Fitting a nanobody to an HMA domain-containing protein

A phenylalanine sat in the middle of this binding site, on a loop flanked by aspartates and lysines. The target was an HMA domain-containing protein from Bacteroidota, possibly just one domain of it, and the binder was a nanobody. All structures and binding effects here were computed with a model, and none was measured.

The target sequence: MKLASFIAVLFFGLFTTSSTFAQTTAPSAIKYETIKVWGNCGMCKETIEGAAKKAGASTADWNEESKELKVSYPVKKTSSEKIQKKIAKSGYDTKDFIASDKAYNALHGCCKYDRKDAAVN

The starting nanobody: QVQLVESGGGLVQAGDSLRLSCAASGRTFSTYTMGWFRQALGKEREFVAVIDWLDGDTYYTDSVKGRFTISRDNAKNTVYLQMNSLKPEDTAVYYCARTRRWVDEPPTDEAQYHYWGQGTQVTVSS

A model of the two together, with the target as the first chain:
């Protein structure tokens, strides 16, 4: 009878420690996303990626030929919206945001992408 | 493809109210901006009002401030223009239009808009 009580106590203690696995298995989720960002050159790449990181992206890689920004970010820290707004404030149209004319016109000449191709389908 | 259809225009008397509707098809409103423009006979098309769908920010041309209200209904995929205290100078064809969401400065230039409705006539008699 005493040995069964010790086993029951140990088993109950293991159940209480098992709840800690649920706590350790719920970290901040990382989202991977590809976002269209208009731009033309290597100078655009540094500015676009820098803006994404300042908005909370963990990684940011913009491809000049495809106009695709690949980002990863913790969903509790930031969002696609916050990342895109920060990029658009720098003068670069994104999938969901249009930059102001002031910010666009302030870009270097090589960075002034063609805004007529900004289809939103 | 996005299609925009305006409705609710008509003939009213000065001081009356009218509500325009713009139904959108094809895409949700959650990722873009909707605006209203108008064109009086013999004049250029001019900006009236704009709303950011997600955060609800609005902007109005000076001549309609306090009289017109732009709003949205996500469930119906529809944007409204409530026009109060109508004046004869509000007589125009009213167009709804769509563009992406803005940062810093609202998009008041028609060249910034990618999709347009066919228009609905509003006539305000003295």

Numbering runs sequentially along each chain, without an antibody scheme. That phenylalanine was the target's F97, and the nanobody's R100, R101 and V103, all in CDR3, lay against it. Every mutation was made in the nanobody, and each variant was built on and compared with the running best.

The first variant, V103I, was predicted to bind worse. Valine had nestled among the target's K85, A88, K89 and F97. Isoleucine is just as hydrophobic but one carbon larger, so the space may have been tight, though the model could not place this variant reliably.

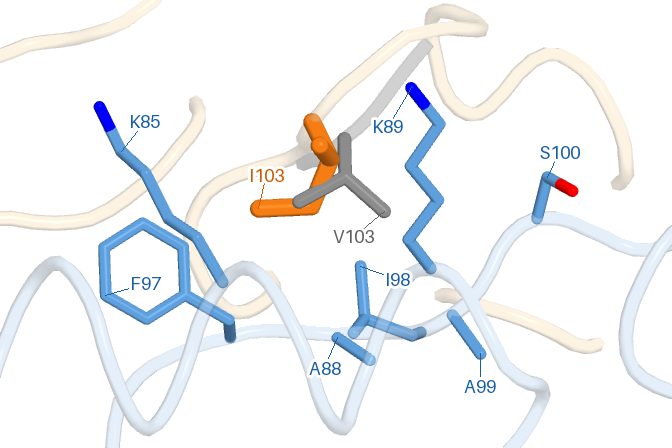
V103I near the target's K85, A88, K89 and F97, with the old side chain gray, the new one orange and target residues blue. Throughout, dashed lines are the polar contacts of just the one model drawn; a bond that most other predictions lack is treated as absent in the text.

With W102I and D104W together, predicted affinity fell sharply. The tryptophan at 102 had only grazed the target's F97 and I98, whereas D104 had formed a salt bridge with its K89. Losing that charge pair was a plausible cause, but no dependable complex emerged, and the mutations were not separated.

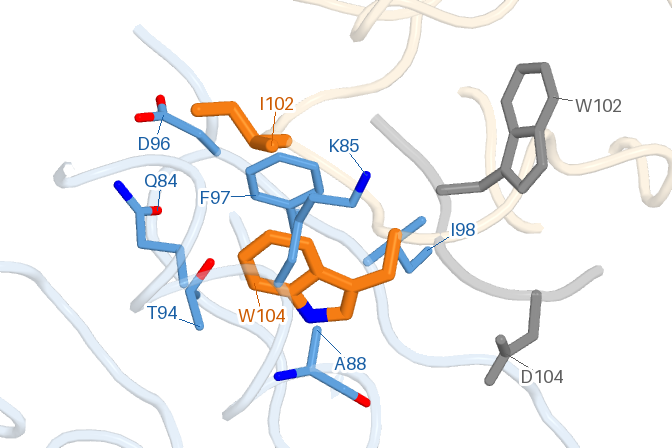
W102I and D104W laid onto the earlier pose, near the target's K85, A88, F97 and I98.

E105H ranked far lower. The glutamate had rested against the target's S100, close to K102, where a negative charge could be welcome. Histidine offered a mostly neutral ring instead, and its contacts remained uncertain.

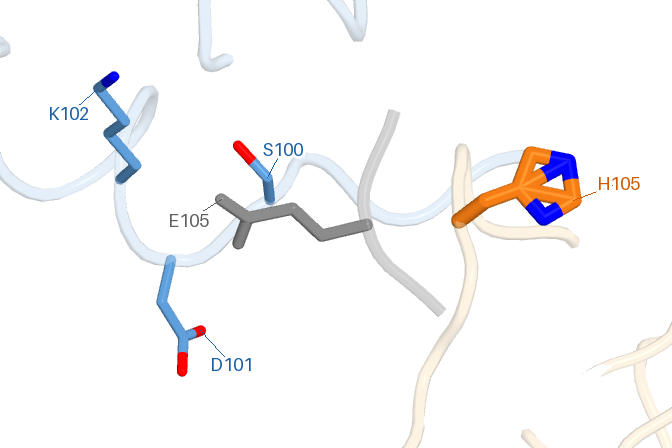
E105H laid onto the earlier pose, beside the target's S100, D101 and K102.

Pairing R101F with D104E was predicted to weaken binding greatly. R101 had made a salt bridge with the target's E81, packed against F97 and formed backbone hydrogen bonds with D96 and I98. Phenylalanine could not replace that charge, while glutamate lengthened the acid that had met K89. With no trustworthy pose, either might have been responsible.

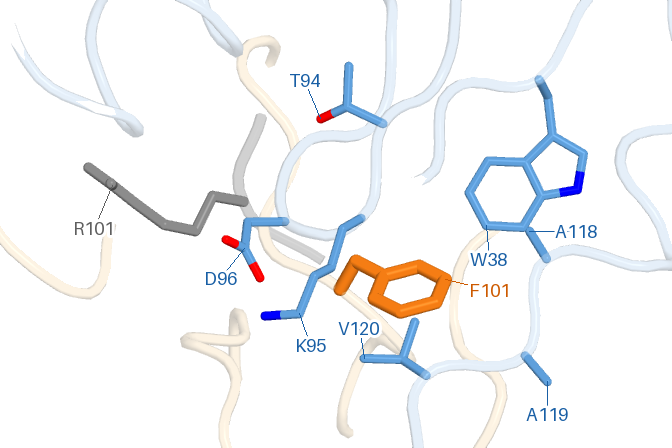
R101F laid onto the earlier pose, with the target's W38, T94, K95 and D96.

R100W was expected to hurt badly. This arginine had lain along the target's D93, K95, D96 and F97, with a salt bridge to D93 and a hydrogen bond to the backbone of T94. The model found no convincing placement for tryptophan, which presumably could not reproduce that mix of reach, charge and hydrogen bonding.

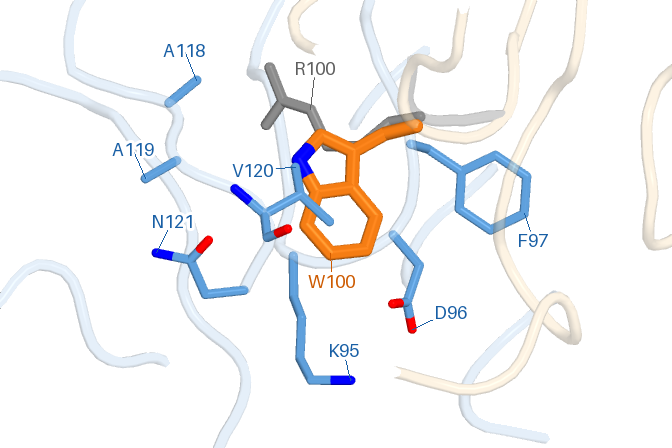
R100W laid onto the earlier pose, near the target's K95, D96, F97 and V120.

A variant combining R101Q, V103I and Y115Q was predicted to bind far worse. It gave up the charge facing the target's E81, enlarged the side chain beside F97 and replaced a tyrosine that had hydrogen-bonded to the backbone of V120. The resulting complex was too uncertain to apportion blame.

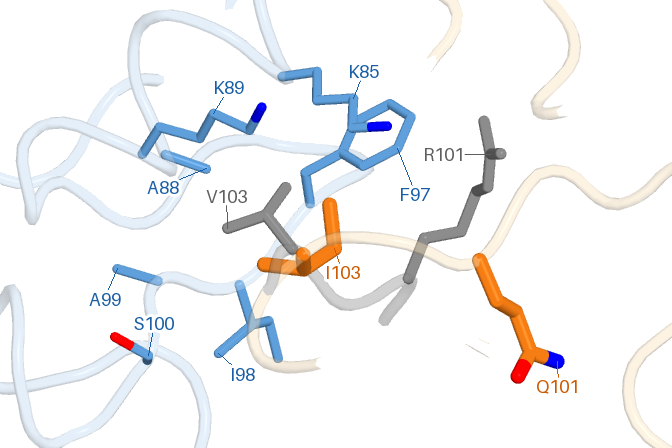
V103I and R101Q, with the target's K85, A88, K89 and F97.

R101N, V103D and H114F together also ranked far lower, without a reliable pose. Asparagine was too short and neutral to stand in for arginine at the target's E81. Aspartate put a charge where valine had covered A88 and F97, probably a costly burial even with lysines nearby. H114 had only brushed the target's A118.

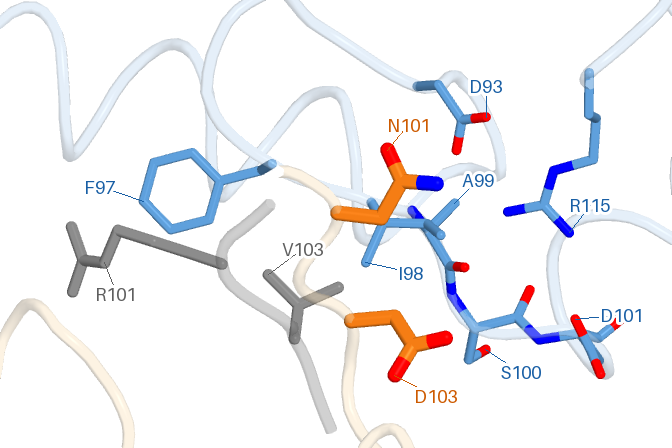
V103D and R101N laid onto the earlier pose, near the target's D93, F97 and I98.

For E105V, predicted affinity dropped steeply, and the binding geometry was unresolved. A small hydrophobic side chain had now fared as poorly as histidine beside the target's S100. Both removed a long, flexible acid, suggesting that its charge or reach mattered.

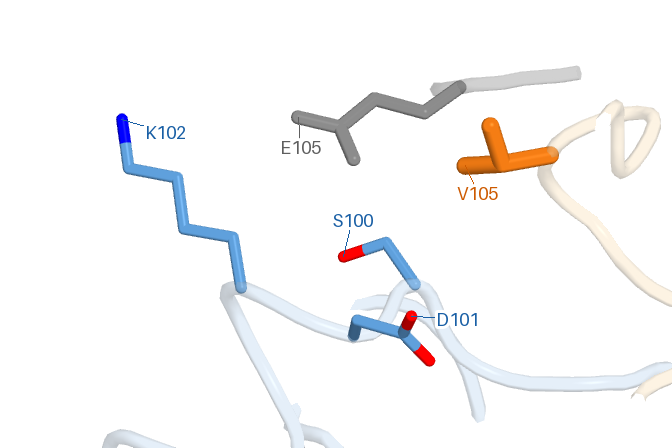
E105V laid onto the earlier pose, next to the target's S100, D101 and K102.

Q112R was predicted to strengthen binding greatly and became the running best. Glutamine had simply packed against the target's I98. Arginine formed a salt bridge with the target's D101 and lay against its R115. The new charge pair apparently outweighed the repulsion between the arginines, whose flat ends can stack.

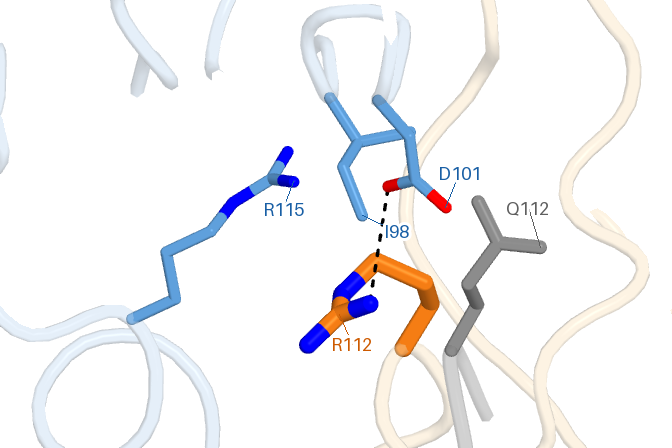
Q112R with the target's I98, D101 and R115.

On that background, W102Y ranked far lower and could not be docked with confidence. Tryptophan's light touch on the target's F97 and I98 hardly explained so large a change. Its bigger ring may have supported the shape of CDR3.

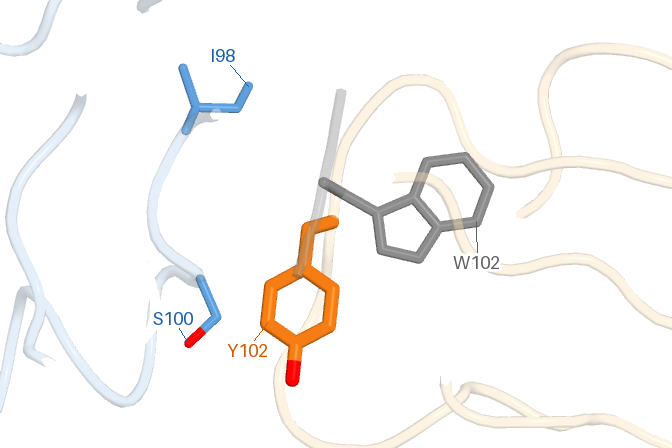
W102Y beside the target's I98 and S100.

V103I, tried again alongside R112, was once more predicted to bind worse. This time the contacts were discernible, and isoleucine met the same target residues as valine: K85, A88, K89 and F97. The extra carbon found no new partner, consistent with a space that valine already filled.

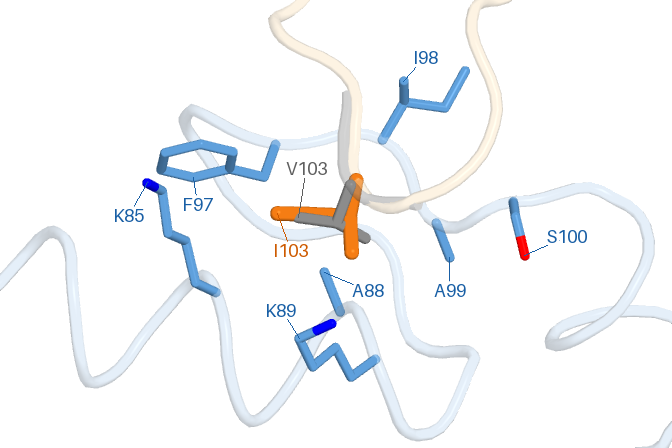
V103I among the target's K85, A88, K89 and F97.

With L54Y and D109N, predicted affinity rose, and both were carried forward. Position 54, in CDR2, skimmed the target's E81 before and after. In CDR3, D109 had sat near the target's D101, acid against acid, while asparagine made only a faint, neutral contact. Relief of that repulsion was the likelier explanation, though neither mutation was tested alone.

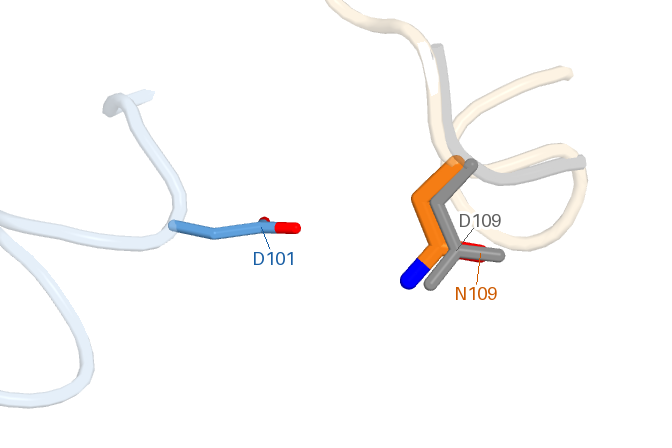
D109N near the target's D101.

The combination of T33S, W53L and H114N was expected to help, and it became the running best. Positions 33 and 53, in CDR1 and CDR2, had no stable contact with the target in either form. H114 had by then packed against the target's A119, which asparagine merely brushed. The nanobody also lost R100's packing on K95, P107's packing on I98 and Y115's hydrogen bond to N121. These contacts did not explain the gain.

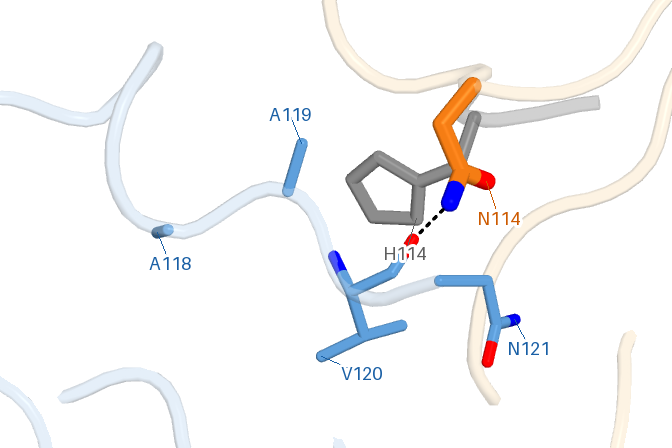
H114N beside the target's A118, A119, V120 and N121.

D104A, E105N and R112Y together were predicted to weaken binding severely. They removed the salt bridges to the target's K89 and D101, along with the acid resting on its S100 and K102. No credible pose remained, and the cost of each lost charge could not be separated.

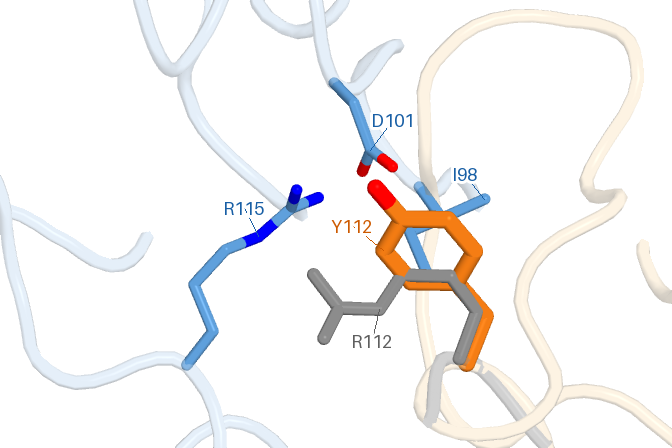
R112Y laid onto the earlier pose, with the target's I98, D101 and R115.

A variant carrying R101E, D104W and N114V ranked far lower. R101E put an acid where arginine had paired with the target's E81, and D104W again removed the partner of K89. N114 had scarcely met A119. The charge changes seemed the likelier culprits, although the model settled on no firm arrangement.

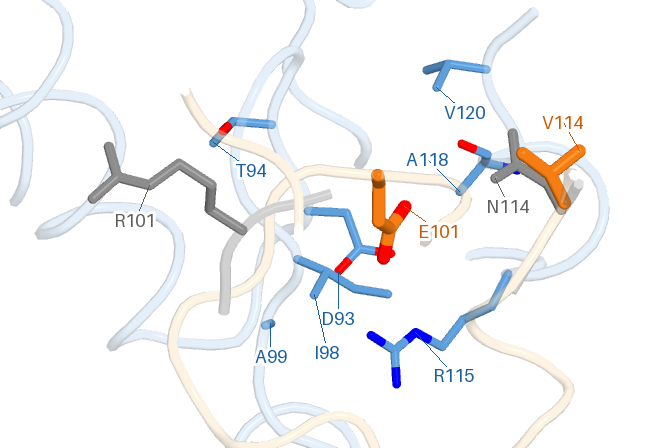
R101E and N114V laid onto the earlier pose, with the target's D93, I98, R115 and A118.

With D57S, V103I and R112Q, predicted affinity fell a long way. Position 57, in CDR2, stayed clear of steady contact. The restored glutamine still packed on the target's I98, but offered D101 a hydrogen bond in place of a salt bridge, and isoleucine lost touch with A88. The nanobody's R101 and D104 also lost their salt bridges to E81 and K89. Fresh packing by R100 on the target's K95, and by W102 and P107 on its I98, apparently could not compensate.

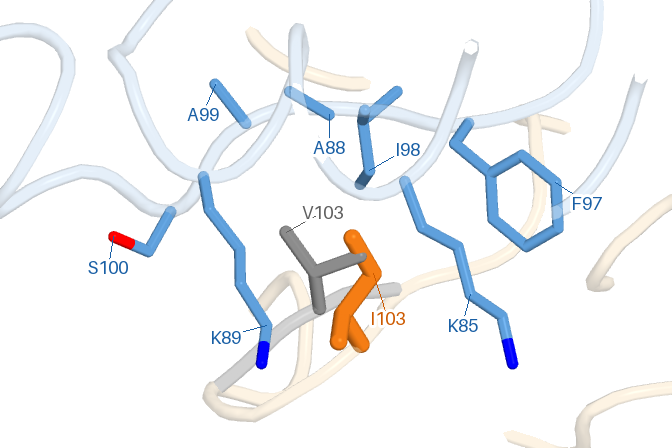
V103I with the target's K85, A88, K89 and F97.

The best design overall carried T33S, W53L, L54Y, D109N, Q112R and H114N. It ranked far higher than the start, and its interface was modelled with confidence.

Its sequence: QVQLVESGGGLVQAGDSLRLSCAASGRTFSTYSMGWFRQALGKEREFVAVIDLYDGDTYYTDSVKGRFTISRDNAKNTVYLQMNSLKPEDTAVYYCARTRRWVDEPPTNEARYNYWGQGTQVTVSS

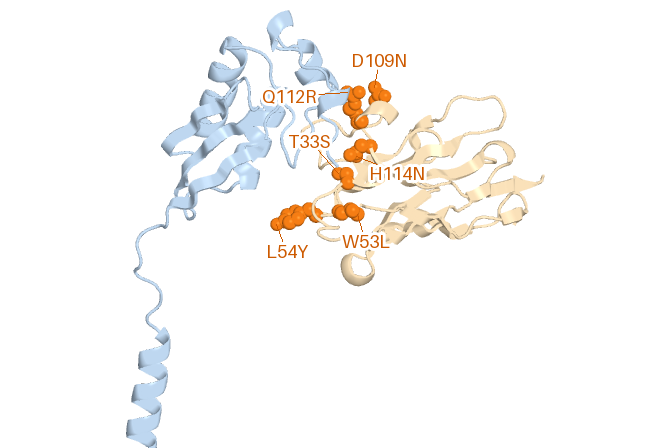
The whole final complex, with the target pale blue, the nanobody pale orange and side chains that differ from the start as orange spheres.

The predictions favored a CDR3 that covered the target's F97 and answered the surrounding charges. That meant arginines at nanobody positions 100, 101 and 112, facing the target's D93, E81 and D101, with the backbone of 101 bonded to D96 and I98. It meant a compact valine at 103 against A88 and F97, aspartate at 104 for K89, and glutamate at 105 beside the target's S100 and K102. Tryptophan was preferred at 102 despite its sparse contacts, and Y115 remained against the target's N121. The evidence for 101 and 104 came only from combined mutations, as did the hint that 109 was better neutral. The changes to avoid, by these predictions, were trading those paired charges for neutral or aromatic side chains, enlarging 103, and placing an acid opposite one of the target's own.